Biochemist: This site on FAM72A mixes greasy side chains with charged ones and exposed loop backbone. A binder must cover the nonpolar parts without stranding polar groups that were satisfied in water.

The target sequence is: MSTSNFKNKCVTQVNCIYCDSLLCTRGMKAVLLADTEIELFSTDMPPNRTVDFVAGCYSTESCKCKLRDIACLKCGNVVGYHVVAPCKPCLLSCNNGHFWMFNSEAVSTINRLDASGLNLLLWGDLPELEGSEDESPDSLSDEEYLR

The starting nanobody is: QVQLQESGGGLVQAGGSLRLSCAASGNTDNIFWTGWYRQAPGKERELVASILSSGNTNYADSVKGRFTISRDNAKNTVYLQMNSLKPEDTAVYYCAARKYDGGFLLYLLRRNPLYWGQGTQVTVSS

Predicted complex (target, then binder):
């Protein structure tokens, strides 16, 4: 079994299932650490101008992470949550570093294609957040768990 | 329960303006989202504009730049300022609101209840 990071994961477009508005173009399919039957789509950037917070913070039953629900800006349905403050055990066990989550039951998704239109767009194909192309391989683990 | 009452509709000439009001009464404490929908004869109801409790707004492309949604928290009222009106804006306009009922569980999908006003007619003549 080869070791790799998340670079080989498909990039997904994430839409609100209720009103079809675009929520995010940088989704990654994942599962919740506390319950791997719960599927999520995570992203590395705040969903700009497509969601907003609903209420104050709360903690999960399984850990001390501080979370806030997010709702679709257009229709107001709750679509996921933001990890405001990960607890230390969840931070240490999460290997994709994403803090914005969409519940798979609240969204529809499409795997994006690359510029050729022939192949799936992969996370390794995306520009670095800093825009650097001089990146050392980071292949410590390719396990995908969310907090 | 939440009651929503729209006002401010009427007849106006093309290029004119109207300001719609949506006054909320009853148990309004957890309203986090208010939206204006419209429905023209023979067409489906469409969301025109929305505002979250944070003040962040969203607009349909057909009204962006012409309509402005705003809120007065002291009066529990949301406004829709409609400028540069066109005949295609003719419709019944409905106010809608969502409450956050609390208790969103991390693992469960949830929908927030949607409350509707009775609607107000806007007619734009050419």
């Amino acid at each position: 079994m080869s070791t790799s990071n998340f670079k080989n994961k498909c990039v997904t477009q994430v839409n609100c299932i209720y009103c079809d508005s675009l929520l995010c173009t940088r989704g990654m399919k994942a599962v919740l650490l506390a319950d791997t039957e719960i599927e999520l789509f995570s992203t590395d950037m705040p969903p700009n101008r497509t969601v907003d917070f609903v209420a104050g913070c709360y903690s999960t039953e399984s850990c001390k992470c501080k979370l806030r629900d997010i709702a679709c800006l257009k229709c107001g349905n709750v679509v996921g949550y933001h990890v405001v403050a990960p607890c230390k055990p969840c931070l240490l066990s999460c290997n994709n570093g994403h803090f914005w989550m969409f519940n798979s039951e609240a969204v529809s998704t499409i795997n994006r294609l690359d510029a050729s239109g022939l192949n799936l767009l992969l996370w390794g194909d995306l520009p670095e957040l800093e825009g650097s192309e001089d990146e050392s391989p980071d292949s410590l683990s390719d396990e995908e768990y969310l907090r | 329960q939440v009651q929503l009452q729209e006002s401010g509709g009427g007849l106006v000439q093309a290029g004119g303006s109207l300001r719609l009001s949506c006054a909320a009464s009853g148990n309004t404490d957890n309203i986090f989202w208010t939206g204006w929908y419209r429905q023209a004869p023979g067409k489906e109801r469409e969301l025109v504009a929305s505002i979250l409790s944070s003040g962040n707004t969203n607009y349909a492309d057909s009204v962006k730049g012409r309509f402005t949604i705003s809120r007065d928290n002291a009066k529990n009222t949301v406004y829709l300022q409609m400028n540069s009106l066109k005949p295609e804006d003719t419709a019944v306009y409905y106010c809608a609101a969502r409450k956050y009922d609390g208790g969103f569980l991390l693992y469960l999908l949830r929908r927030n209840p949607l409350y509707w006003g009775q609607g107000t007619q806007v007619t734009v003549s050419s």

Structural biologist: All the structures and binding effects we discuss are computed, not measured, and numbering runs sequentially along each chain. Initially, the binder's CDR2 meets the target's Asp52, Leu73 and Lys74, while CDR1 and CDR3 cover the target's Val54, Cys75 and Gly76.

Biochemist: What does the first candidate gain or lose with N58Y in CDR2 and G103N in CDR3?

Structural biologist: Predicted affinity is much higher, and this becomes the running best. The binder's Tyr58 lies against the target's Leu73 and Lys74, as asparagine did. Its Asn103 rests on the target's own Tyr58, where glycine had no lasting contact, and its Tyr100 reaches the target's Val78. Added coverage may help, but this pair cannot show which substitution matters.

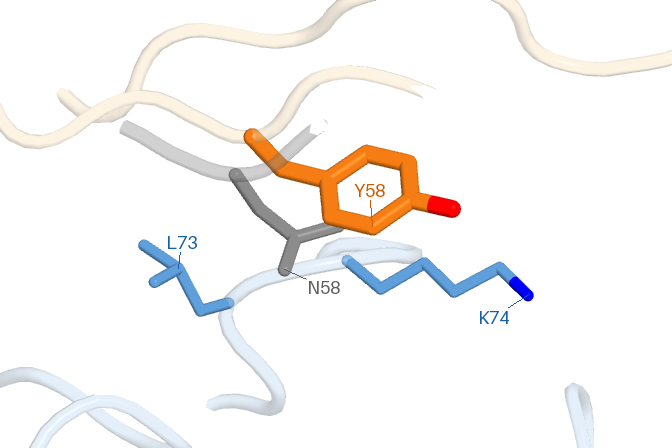
N58Y beside the target's Leu73 and Lys74, with the old side chain gray, the new one orange and target residues blue. In every panel, a dashed line is a polar contact in that particular model; the description keeps to bonds found in a majority of the models.

Biochemist: What about F104L in CDR3?

Structural biologist: Computed binding goes down, so phenylalanine stays. It lay against the target's Tyr81 and Asn103, and its backbone hydrogen-bonded to the target's Asp69; leucine touches Val78 instead. The neighboring binder residues also lose contacts with the target's Tyr58 and Thr60, suggesting that the ring helps seat this loop.

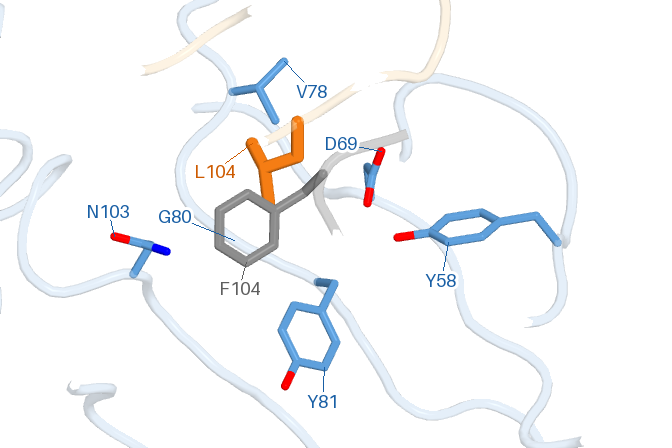
F104L with the target's Tyr58, Asp69, Val78, Tyr81 and Asn103.

Biochemist: And L105F with L109I, further along that loop?

Structural biologist: Predicted affinity is essentially unchanged, and neither is kept. The binder's Phe105 retains leucine's contacts with the target's Thr60, Leu67 and Tyr81 and adds Leu32, but trades a backbone hydrogen bond to the target's Tyr58 for packing. Binder residue 109 only grazes the target either way.

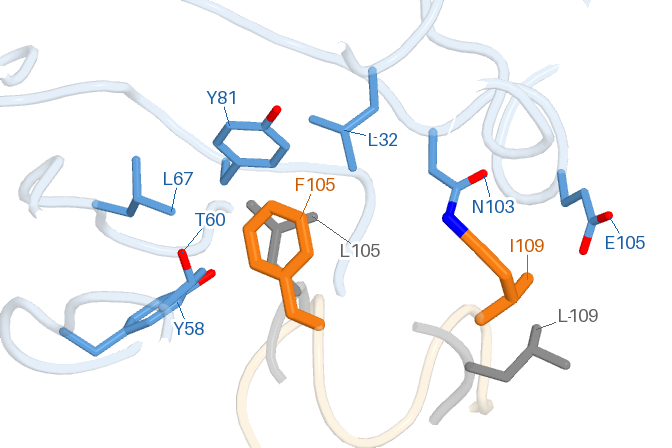
L105F and L109I near the target's Leu32, Tyr58, Thr60, Leu67, Tyr81 and Glu105.

Biochemist: How does S50F in CDR2 fare?

Structural biologist: The predicted effect is strongly negative, and it is dropped. The binder's Ser50 hydrogen-bonds to the backbone of the target's Leu73 and Lys74. With phenylalanine, no reliable binding arrangement emerges. Losing the hydroxyl and crowding that backbone are plausible causes.

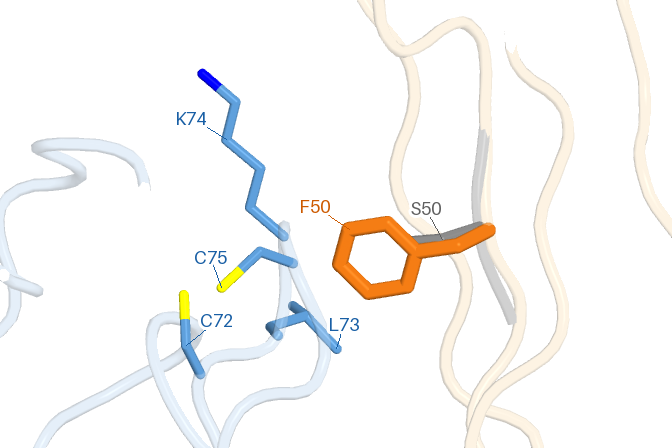
S50F laid onto the earlier design's pose, beside the target's Cys72 through Cys75.

Biochemist: What does S50R do at the same position?

Structural biologist: It too is expected to be a far weaker binder, so serine remains. Again the complex cannot be placed with confidence. Arginine can donate hydrogen bonds but is much longer, so I infer that this spot facing the target's backbone needs a small side chain.

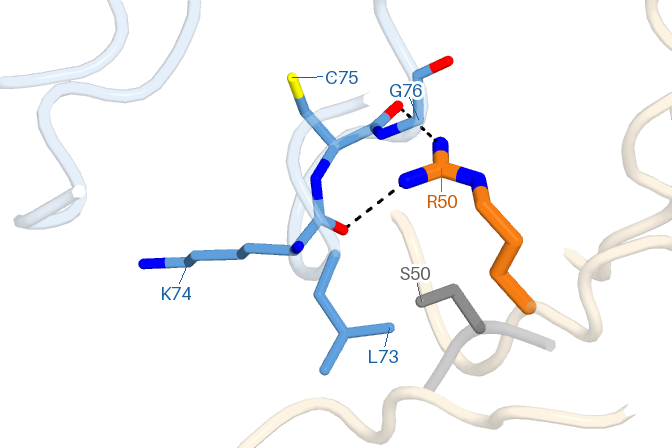
S50R with the target's Leu73 through Gly76.

Biochemist: How about R98K in CDR3?

Structural biologist: Computed binding goes down sharply, and arginine stays. Lysine preserves the hydrogen bond to the target's Cys75 backbone and the contact with Gly76, even adding a bond to Asn77, so local contacts don't explain it. Further away, the binder's Phe104 and Leu105 lose contacts with the target's Tyr81, Tyr58 and Leu67. Perhaps arginine's broad guanidinium group supports the loop's shape.

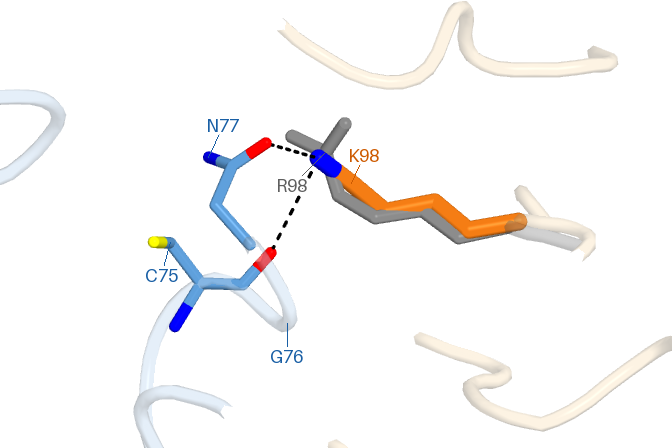
R98K against the target's Cys75, Gly76 and Asn77.

Biochemist: What happens with S54I in CDR2?

Structural biologist: Predicted affinity is lower, so it isn't carried forward. The binder's Ser54 hydrogen-bonds to the target's Asp52; isoleucine cannot, and leans on the target's Phe53 instead. The binder's Trp33 and Leu105 also lose hydrogen bonds. Apparently the nonpolar contact doesn't repay depriving a carboxylate of a partner.

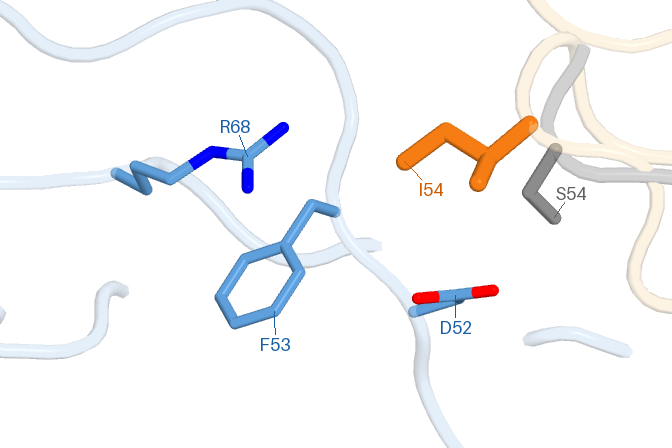
S54I near the target's Asp52, Phe53 and Arg68.

Biochemist: And F32Y in CDR1?

Structural biologist: It is predicted to stabilize the complex and becomes the running best. The binder's ring still sits on the target's Val54, while its contact with Gly76 becomes a hydrogen bond to the backbone. The added hydroxyl probably accounts for the gain, which comes despite some lost CDR3 contacts.

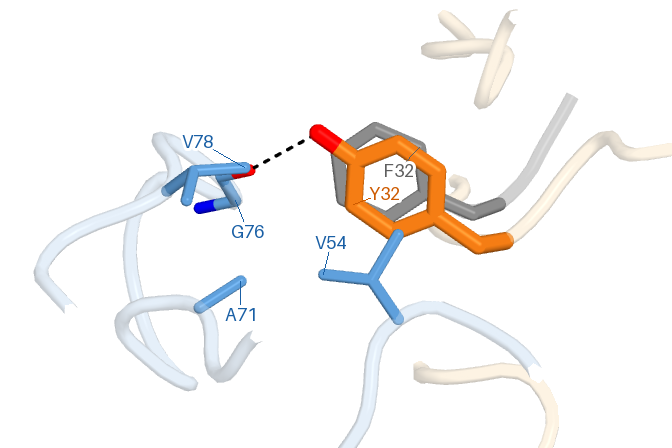
F32Y among the target's Val54, Ala71, Gly76 and Val78.

Biochemist: What comes of Y32Q together with S53F in CDR2?

Structural biologist: The predicted effect is neutral, so neither is adopted. The binder's Gln32 bonds to the target's Ala55 backbone, giving up tyrosine's contacts with Val54 and Gly76. Binder residue 53 goes from marginal contact to nothing persistent. The nanobody shifts, and its Tyr100 picks up a bond to Gly76, possibly compensating.

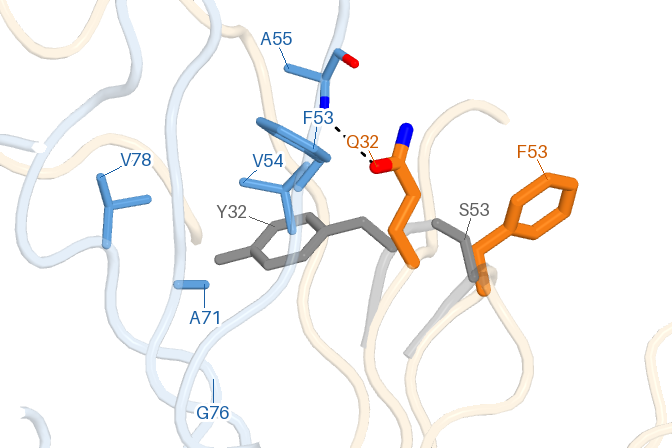
Y32Q and S53F with the target's Phe53, Val54, Ala55 and Gly76.

Biochemist: What about N56E in CDR2?

Structural biologist: Computed binding holds about level, and asparagine stays. It hydrogen-bonded to the target's Asp52. Glutamate forms a salt bridge with the target's Arg49 and touches Leu73, but brings negative charge close to Asp52. Attraction and repulsion may cancel.

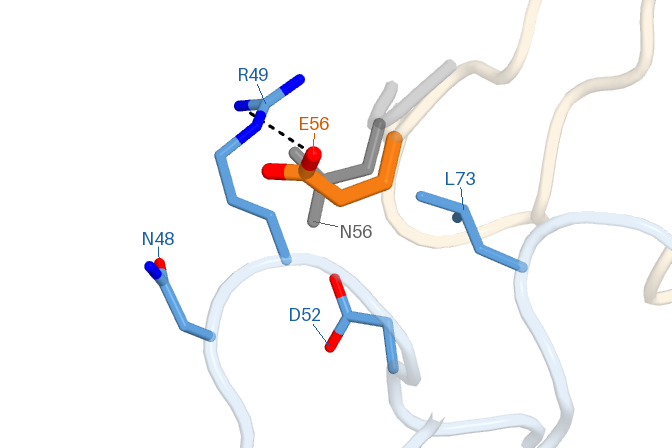
N56E near the target's Arg49, Asp52 and Leu73.

Biochemist: How does L52F, also in CDR2, turn out?

Structural biologist: This candidate is expected to be a stronger binder and takes over as the running best. The binder's Phe52 keeps leucine's contacts with the target's Asp52 and Leu73 and extends to Ala71 and Cys72. The broader ring seems to fill space that leucine left open.

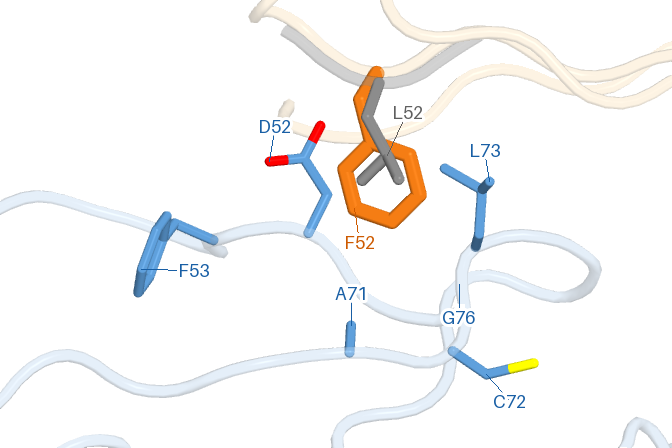
L52F against the target's Asp52, Ala71, Cys72 and Leu73.

Biochemist: And Y100R with N103V in CDR3?

Structural biologist: The pair is predicted to destabilize the complex severely and is discarded. The binder's Tyr100 covered the target's Val54 and Ala55 and hydrogen-bonded to Asp69, while its Asn103 touched the target's Tyr58. The variant has no dependable docked structure. Arginine might suit the aspartate yet fit its nonpolar neighbors poorly, but either substitution could be responsible.

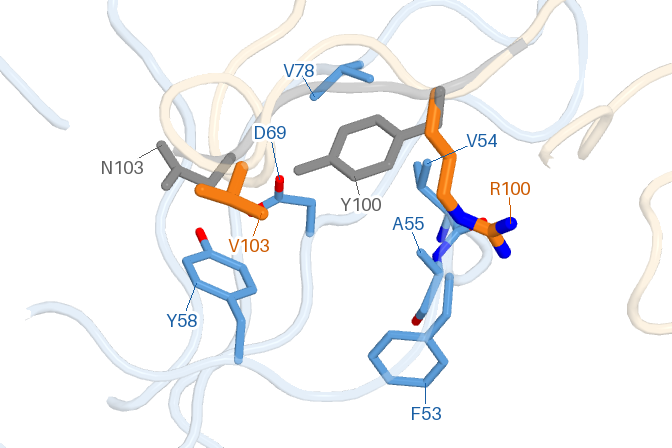
Y100R and N103V laid onto the earlier design's pose, near the target's Val54, Ala55, Tyr58 and Asp69.

Biochemist: What follows from Y58N in CDR2 with N112R in CDR3?

Structural biologist: Predicted affinity is about the same, leaving the running best in place. The binder's Asn58 touches the target's Leu73 and Lys74, where tyrosine now touches only Lys74. Binder residue 112 merely brushes the target around Val78, as either asparagine or arginine, so its charge probably has little to act on.

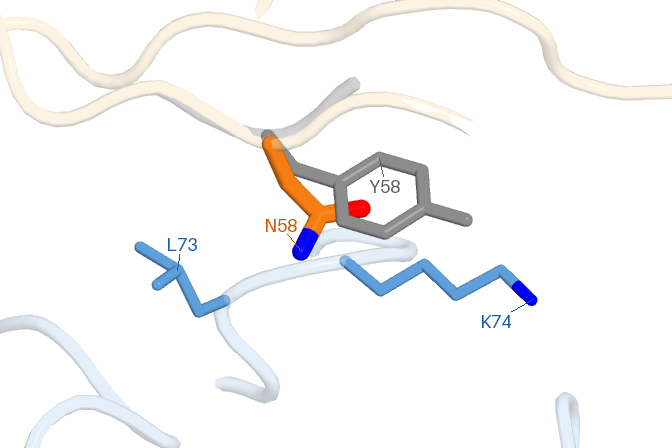
Y58N beside the target's Leu73 and Lys74.

Biochemist: What of Y32L in CDR1 with Y100L in CDR3?

Structural biologist: The predicted effect is large and negative, so both tyrosines stay. The binder's leucines still reach the target's Val54, and Leu32 touches Ala55, but the hydrogen bonds to Gly76 and Asp69 vanish. Nonpolar contact alone seems insufficient here, though the loss cannot be assigned to either position.

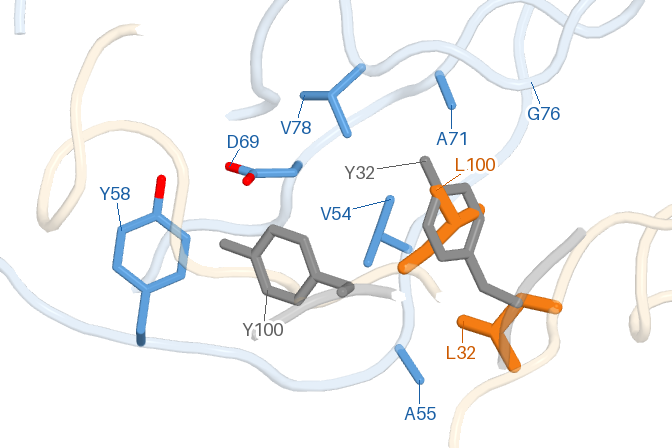
Y32L and Y100L with the target's Val54, Ala55, Asp69 and Gly76.

Biochemist: And Y58N by itself?

Structural biologist: Computed binding is practically unchanged, and tyrosine is retained. Either binder side chain rests on the target's Lys74, so the ring appears dispensable. That points to G103N as the source of the early gain, although the surrounding design has since changed.

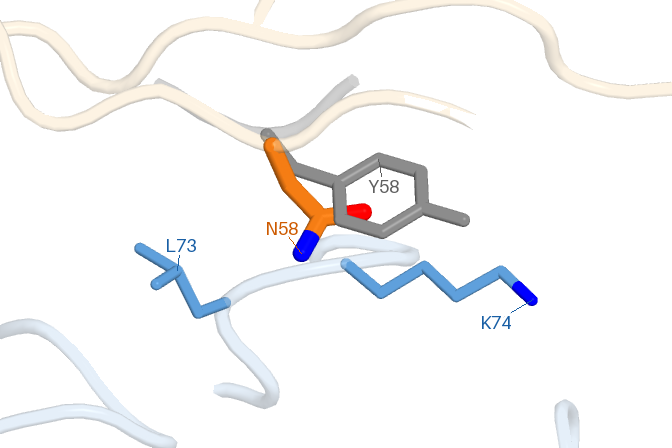
Y58N alone, next to the target's Leu73 and Lys74.

Biochemist: Which design comes out best overall?

Structural biologist: The one carrying F32Y, L52F, N58Y and G103N. Its modelled interface is confident, and its predicted affinity is much higher than the starting nanobody's.

Its sequence is: QVQLQESGGGLVQAGGSLRLSCAASGNTDNIYWTGWYRQAPGKERELVASIFSSGNTYYADSVKGRFTISRDNAKNTVYLQMNSLKPEDTAVYYCAARKYDGNFLLYLLRRNPLYWGQGTQVTVSS

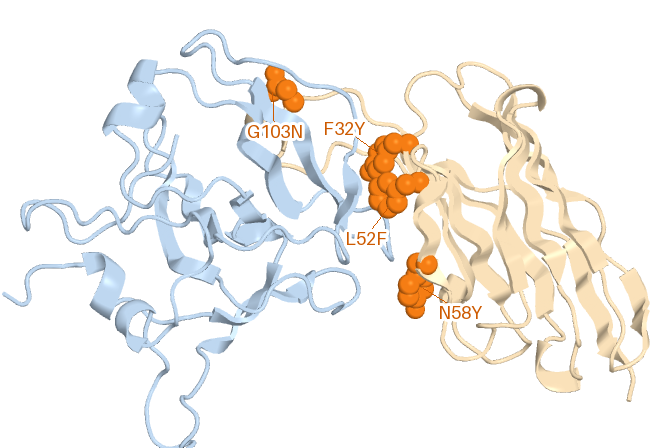
The whole final complex, with the target pale blue, the binder pale orange and side chains that differ from the start as orange spheres.

Biochemist: So what does this target want from a binder?

Structural biologist: The predictions favor matching the exposed backbone from the target's Leu73 to Gly76 with precisely sized hydrogen-bonding groups: the binder's small Ser50, Arg98 and Tyr32, alongside Trp33. They favor aromatic rings at binder positions 52, over the target's Ala71 to Leu73, and 104, against its Tyr81. The binder's Tyr100 offers both a ring for the target's Val54 and a hydroxyl for Asp69, and its Asn103 meets the target's Tyr58, though neither is tested alone. The target's Asp52 is well served by neutral donors such as the binder's Ser54 and Asn56.

Binder position 58 accepts asparagine or tyrosine, and the substitutions at 105, 109 and 112 show no net benefit. The predictions argue against bulk at binder position 50, lysine at 98, isoleucine at 54, leucine at 104, and replacing both Tyr32 and Tyr100 with side chains that offer only nonpolar contact.